A phenylalanine juts from a helix on the target, a bacterial polymerase nucleotidyl transferase domain-containing protein. A second phenylalanine sits right beside it, and the starting antibody Fv gathered several loops around the pair. Every structure and effect described here was predicted, with no binding measurements involved.

Target: MKKTPNISLKEIEKYSREIAEKFHPEQIILFGSHAYGEATPDSDVDLLVVMEFVGRPVDKSYEIRRSTKSPFPLDLLVRRPSDLQRRIELGDFFLKEIMERGKVLL

Starting binder: VH: QVQLVQSGAEVKKPGASVKVSCKASGYTFDEYNMNWVRQAPGQGLEWIGVIQTEVSRIWLDQKFKDRVTITVDKSTSTAYMELSSLRSEDTAVYYCARTGDQGNEPAYWGQGTLVTVSS VL: EIVLTQSPATLSLSPGERATLSCRASESLFYIVKNFLNWFQQKPGQPPKLLIHAASTLASGVPSRFSGSGSGTDFTLTISSLEPEDFAVYFCQQSRKIPLTFGGGTKVEIK

A model of the two together, with the target as the first chain:
């Protein structure tokens, strides 16, 4: 049985540094299976980029993806620091899980 | 206005599967989580699970872990819940419920889908 | 998982009377700034309807005769003066931790 190599943390960190150089976020947090020790060869890399921006988060995510070259399948989420804090206070289980179990890359 | 319209009632035999749909309108679908809850006749409410629709992160009650699959189709703003290996005790009304605007509670409910499992 | 215990199981009251419903949680529902305890009304053949979230915040369109109070593990739903449409089953529900759980319900029935 052949196994496809998992995407390495080093590759993820390298891509994250490209985001940091171009967009200067406050944080980049790896979440999901690659952060929780559950990754398979088919798993997307899941990143949360915490930064100030204007407009919709989905549009900022698109801008970052257009301006960088991800070498792997990627889910990229963007959140303002204040919106992230507010959603956690409102009991957002998804964002709470990211902050509790995610791996801070910056 | 938030509307959740579910698929129609189903009659199933033990061992079969059922897939219930929940069509959402009146809001941006992938900005809110979708819960699934059931209620057996004359019984209380039982939470099945929730999907975070943006990236399809799913949490299930452990008792359903091996039998429930929750999915979404963003292009049609539709959530699905599939329950396999049906038993008579799975006879219930199944509800989808979107989270509230300012919280994580199941705030907006579909009309319910009766699933009857009879031998 | 967090167990919610509602009491009484049944309230038999007349229109115009005050109803007081209790919900107790097996662990605190407070997290950061609020209590994650919600109240629902359910009438036969209908889905549950959210009445109260965050222990005391009235949901949109819910009459002011409904109020919620309490914190931590002990919570109360009060209906100040029962209307005919208020005779229904009431559930508390917690959203502090997964799995989300419901209380067993209190049936408010006409005396």
């Amino acid at each position: 049985m052949k196994k496809t190599p998992n995407i390495s943390l080093k590759e993820i960190e390298k891509y994250s540094r490209e985001i940091a150089e171009k967009f200067h976020p406050e944080q980049i947090i790896l979440f999901g299976s690659h952060a929780y020790g559950e990754a398979t060869p088919d798993s997307d890399v899941d990143l949360l980029v915490v930064m100030e921006f204007v407009g919709r988060p989905v549009d900022k995510s698109y801008e970052i993806r257009r301006s960088t070259k991800s070498p792997f399948p990627l889910d990229l989420l963007v959140r303002r620091p204040s919106d992230l804090q507010r959603r956690i206070e409102l009991g957002d289980f998804f964002l709470k899980e990211i902050m509790e179990r995610g791996k801070v890359l910056l | 206005q938030v509307q959740l319209v579910q698929s129609g009632a189903e009659v199933k035999k033990p061992g079969a599967s059922v897939k219930v749909s929940c069509k959402a309108s009146g809001y941006t679908f992938d900005e809110y989580n979708m819960n699934w809850v059931r209620q057996a006749p004359g019984q209380g409410l039982e939470w099945i699970g929730v999907i975070q629709t943006e990236v399809s992160r799913i949490w299930l009650d452990q008792k359903f872990k091996d039998r429930v699959t929750i999915t979404v189709d963003k292009s049609t703003s539709t959530a699905y819940m599939e329950l396999s290996s049906l038993r008579s005790e799975d006879t219930a009304v199944y509800y989808c419920a979107r989270t509230g605007d300012q919280g994580n509670e199941p705030a907006y409910w579909g009309q319910g889908t009766l699933v009857t499992v009879s031998s | 998982e967090i167990v919610l215990t509602q009491s009484p199981a049944t309230l038999s009251l007349s229109p115009g009377e005050r109803a007081t419903l209790s919900c107790r949680a097996s662990e605190s529902l407070f997290y950061i700034v609020k209590n994650f305890l919600n109240w629902f009304q359910q009438k036969p053949g209908q889905p549950p309807k959210l009445l109260i979230h965050a222990a005391s915040t009235l949901a949109s369109g819910v009459p002011s005769r409904f109020s919620g109070s309490g914190s931590g593990t002990d919570f109360t739903l009060t209906i100040s003066s029962l209307e005919p449409e208020d005779f229904a089953v009431y559930f508390c529900q917690q959203s502090r931790k997964i799995p989300l759980t419901f209380g067993g319900g209190t049936k408010v029935e006409i005396k």

Numbering runs sequentially along each chain. Binder residues are labelled VH or VL, and each mutant was compared with the template, the best design up to that point.

After VH D101E, the binder was predicted to bind as before. VH Asp101, in CDR-H3, only grazed target Arg87, and the longer glutamate brushed Arg86 too without forming a salt bridge. The starting design remained the template.

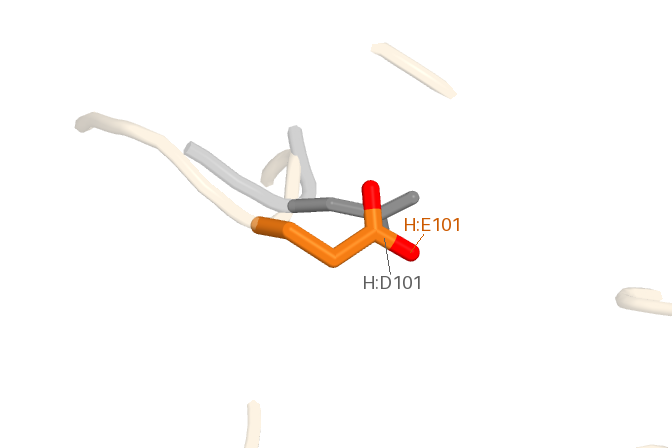
VH D101E, with no target residue near enough to draw; close-ups show old side chains in gray, new ones in orange and target residues in blue. Throughout, dashed lines are the polar contacts of just the one model drawn; the discussion ignores those that don't recur across predictions.

With VH Q52M, binding was expected to decrease. VH Gln52, in CDR-H2, lay against target Phe94. Methionine kept that contact and reached target Leu77, while VH Trp59 picked up target Glu97. The added contacts did not explain the loss, and the replacement was dropped.

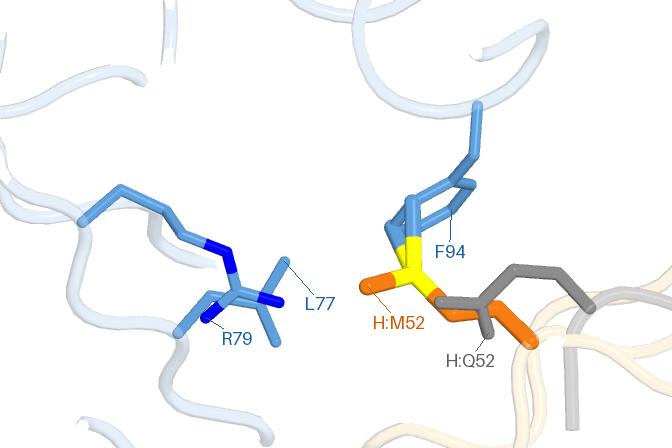
VH Q52M with target Leu77, Arg79 and Phe94.

Predicted binding also deteriorated after VH Q52L. Leucine still met target Phe94, and VL Tyr31 gained a hydrogen bond to target Glu100, but VH Glu54 lost target Leu77 and VH Val55 lost Phe94. With both nonpolar replacements falling short, glutamine's polar amide may have helped organize the loop, and it stayed.

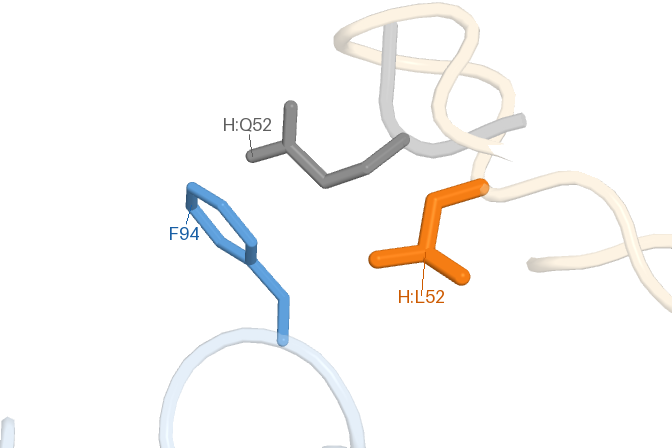
VH Q52L with target Phe94.

VL I98W likely ranked far below the template as a binder. VL Ile98, in CDR-L3, rested on target Phe93, whereas the tryptophan mutant could not be placed on the target with confidence. The large indole ring was probably too much for a space that suited isoleucine.

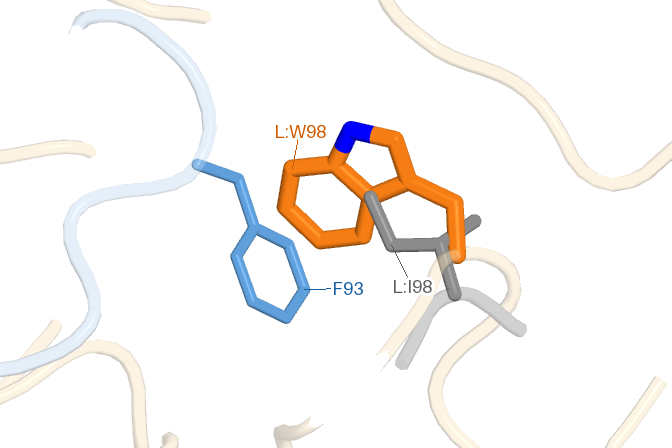
VL I98W with target Phe93.

After VH N104L, the binder was predicted to bind far more loosely. VH Asn104, in CDR-H3, touched target Gly91 and Phe93 and hydrogen-bonded to the Gly91 backbone. Leucine is similar in size but its side chain cannot make that bond, a plausible reason why no reliable complex emerged. The template was unchanged.

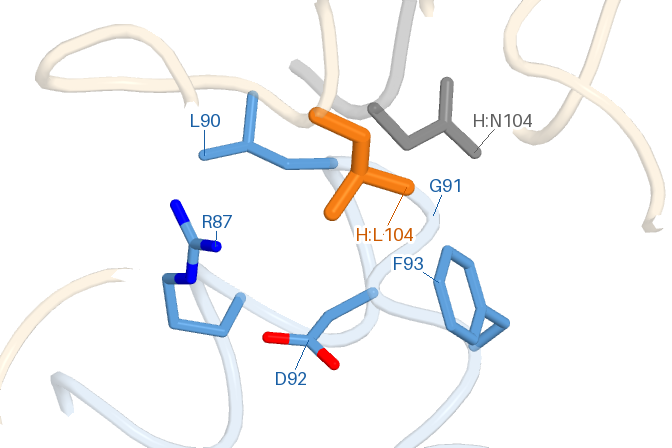
VH N104L with target Arg87, Leu90, Gly91, Asp92 and Phe93.

With VL K34R, binding was expected to increase. Lysine and arginine at this CDR-L1 position both leaned on target Leu90, so the contacts offered no clear explanation. Arginine's broad, flat tip may have covered the leucine better. This mutant became the template.

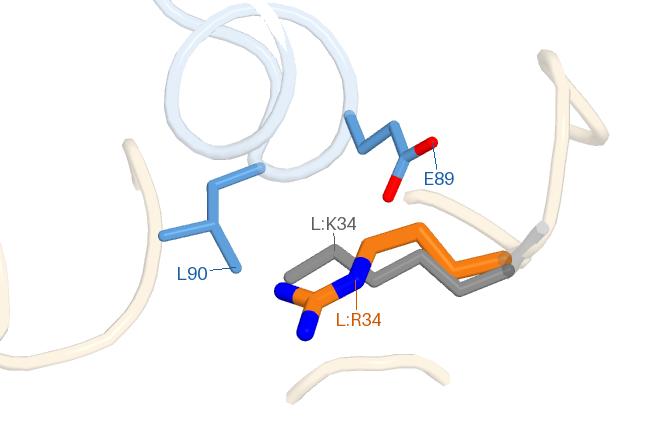
VL K34R with target Glu89 and Leu90.

Modelled binding weakened after VH R57K. VH Arg57, in CDR-H2, lay on target Phe94 and formed a salt bridge with target Glu97. Lysine kept the ring contact but paired with target Asp46 instead. Like-charge encounters with target Arg101 and, through VL Arg96, with target Lys96 disappeared, yet the mutant still lost. Arginine's reach to Glu97 may have mattered more, and it was retained.

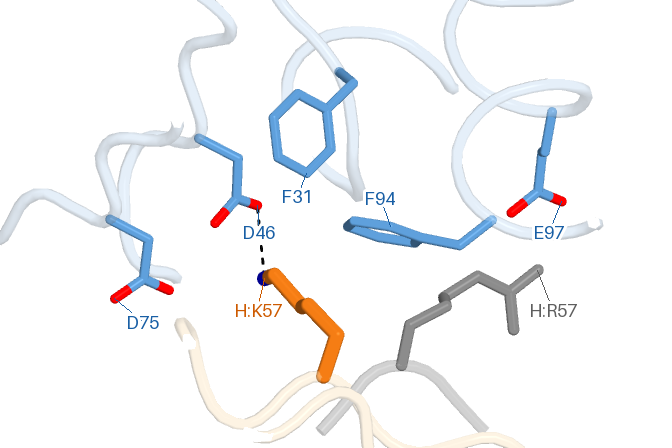
VH R57K with target Phe31, Asp46, Asp75, Phe94 and Glu97.

VH E105Y + VL F36H likely ranked above the template. Neither glutamate nor tyrosine at VH 105, in CDR-H3, made lasting contact with the target. In CDR-L1, VL Phe36 had touched target Leu90 and Gly91, while histidine touched only Leu90. VH Asp101 gained a backbone hydrogen bond to target Arg87, and VL Tyr31 settled against Gly91 as VH Asn104 lost its packing there but kept its hydrogen bond. The loops seemed to have reseated, though neither replacement could be credited alone. Both were carried forward.

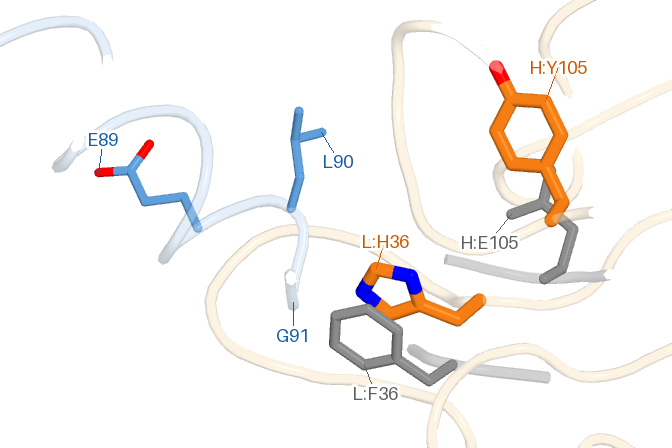
VH E105Y + VL F36H with target Glu89, Leu90 and Gly91.

After VH T28Y, the binder was predicted to bind more tightly. VH Thr28, in CDR-H1, had hardly reached target Arg56, but tyrosine packed against it, and nearby VH Asp30 and Glu31 formed salt bridges with the same arginine. An aromatic ring is a good partner for arginine's flat, charged end and may have steadied it beside the acids. The tyrosine joined the template.

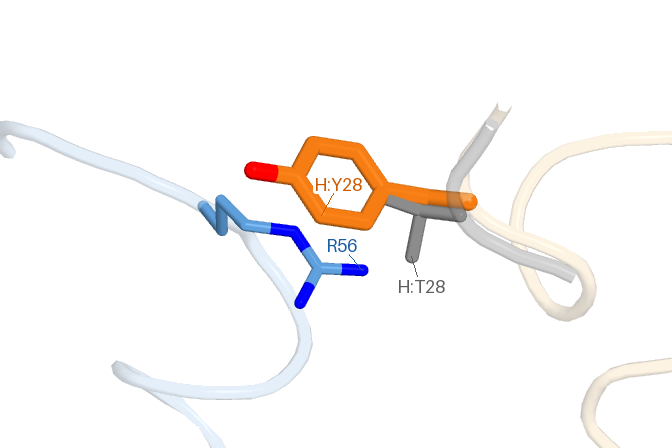
VH T28Y with target Arg56.

With VL S95L, binding was expected to fall sharply. VL Ser95, in CDR-L3, skimmed target Phe93, and leucine found no stable partner. VH Glu54 gained contact with target Val58, and VL His36 regained a lapsed one with target Leu90. However, the hydrogen bonds from VH Asp101 to target Arg87 and from VH Asn104 to target Gly91 vanished, as did VL Tyr31's packing on Gly91. The bulkier, nonpolar side chain probably displaced neighboring loops, and serine stayed.

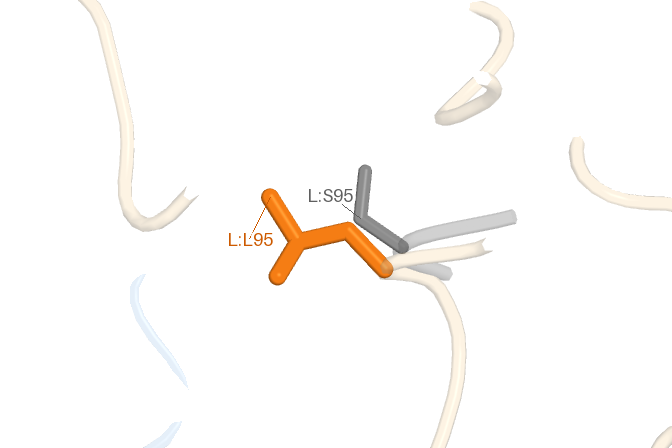
VL S95L, with no target residue close enough to appear.

Predicted binding remained comparable after VL I32D + R34K. In CDR-L1, aspartate kept isoleucine's contact with target Glu89 but brought like charges together, while the restored lysine still lay on target Leu90. VL Tyr31 gained a hydrogen bond to the backbone of target Ile88, and VH Arg57 again approached target Arg101. Gains and costs may have cancelled, and neither replacement was adopted.

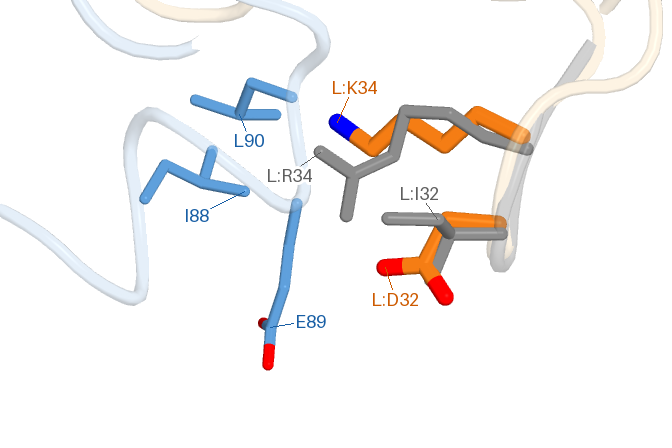
VL I32D + R34K with target Ile88, Glu89 and Leu90.

VH V55I likely ranked alongside the template. VH Val55, in CDR-H2, sat against target Asp75, Leu77 and Phe94. Isoleucine's extra carbon added target Phe31, and VH Asp30 met target Val58. There was apparently room for the larger side chain but no reward, so valine remained.

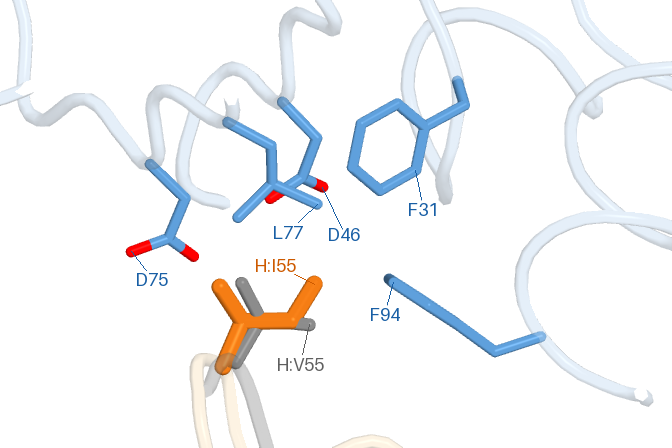
VH V55I with target Phe31, Asp46, Asp75, Leu77 and Phe94.

After VH V55I + VL K97E, the binder was predicted to bind much as the template did. Isoleucine again extended to target Phe31, while lysine and glutamate at VL 97, in CDR-L3, each only brushed target Phe93. Since V55I alone had been neutral, the charge reversal seemed to matter little. Neither was kept.

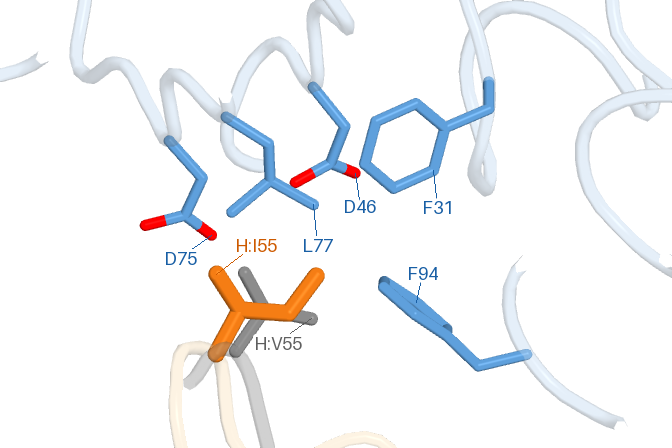
The VH V55I replacement with target Phe31, Asp46, Asp75, Leu77 and Phe94.

With VL R96M, binding was expected to stay level. Arginine and methionine at this CDR-L3 position both made only glancing contact with target Phe93, which may be why the charge was dispensable. VL Tyr31 gained a hydrogen bond to the target Ile88 backbone, but the template stood.

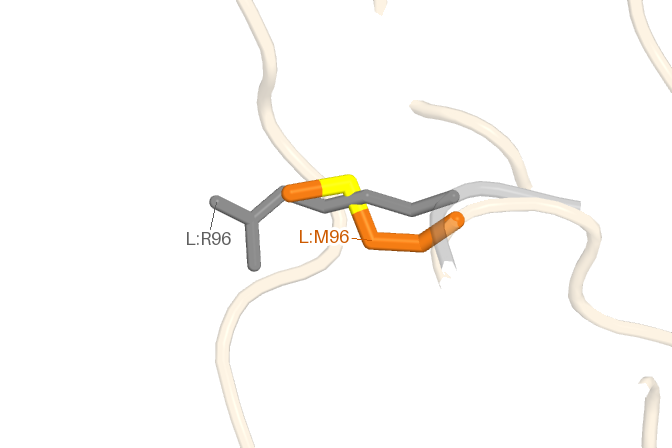
VL R96M, with no target residue within drawing range.

Computed binding was little changed after VL S95D. Aspartate skimmed target Phe93 as serine had, and VH Gly103 gained a backbone hydrogen bond to target Arg87. Set against the leucine result, this suggested that the position tolerated compact polar side chains. Serine was left in place.

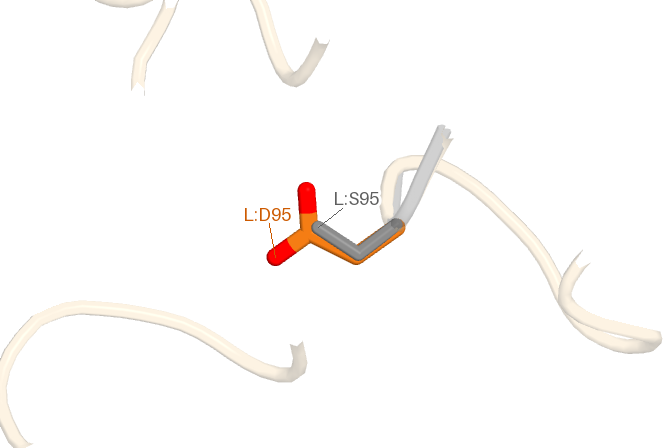
VL S95D, with no target residue near enough to show.

VH Q52M, tried on the updated template, likely ranked below it as a binder. Methionine again added target Leu77 to glutamine's contact with Phe94, and again the extra packing did not account for the result. The preference for glutamine had survived the changes elsewhere.

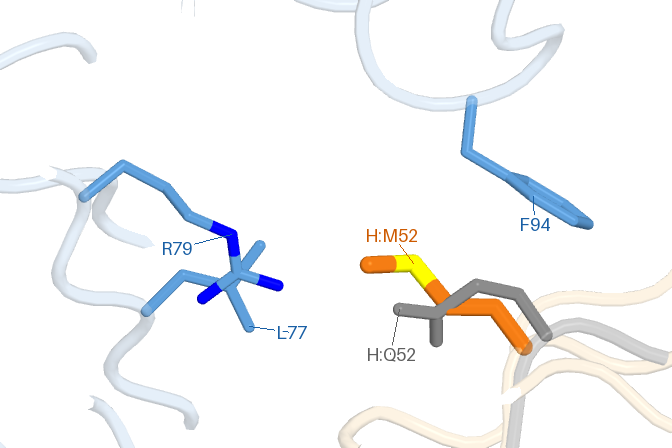
VH Q52M on the updated template, with target Leu77, Arg79 and Phe94.

The best design overall carried VH T28Y + E105Y and VL K34R + F36H. It was predicted to bind far better than the starting Fv, through a confidently modelled interface.

Final binder: VH: QVQLVQSGAEVKKPGASVKVSCKASGYYFDEYNMNWVRQAPGQGLEWIGVIQTEVSRIWLDQKFKDRVTITVDKSTSTAYMELSSLRSEDTAVYYCARTGDQGNYPAYWGQGTLVTVSS VL: EIVLTQSPATLSLSPGERATLSCRASESLFYIVRNHLNWFQQKPGQPPKLLIHAASTLASGVPSRFSGSGSGTDFTLTISSLEPEDFAVYFCQQSRKIPLTFGGGTKVEIK

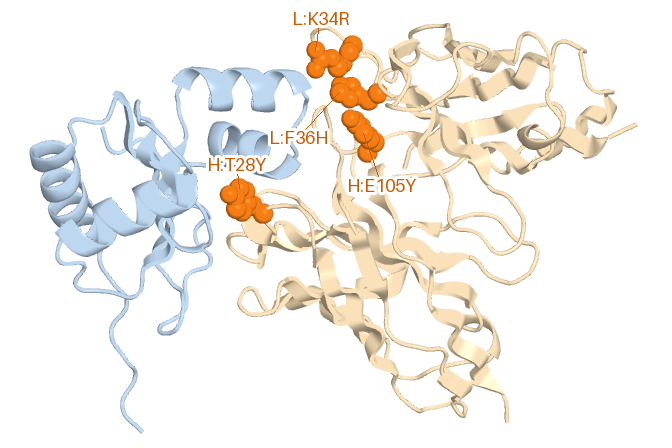
The final complex, with the target in pale blue, the binder in pale orange and side chains that differ from the start as orange spheres.

For this target, the predictions favored a close fit around Phe93 and Phe94. VL Ile98 and Leu100 supplied aliphatic packing on Phe93, VH Trp59 spanned both rings, and VH Gln52 and Val55 lay against Phe94. Polar anchors surrounded this core: VH Asn104 bonded to the target Gly91 backbone, VH Asp101 made a backbone bond to target Arg87, and VH Arg57 and Glu54 paired with target Glu97 and Arg79, respectively. At the edges, the models preferred tyrosine at VH 28 with neighboring acids for target Arg56, arginine at VL 34 for target Leu90, and VH Tyr105 together with VL His36.

The predictions argued most strongly against tryptophan at VL 98 and leucine at VH 104 or VL 95, and also against methionine or leucine at VH 52 and lysine at VH 57. Added hydrophobic bulk near the phenylalanines never improved predicted binding, so the models favored preserving that core and its polar anchors while building out the rim.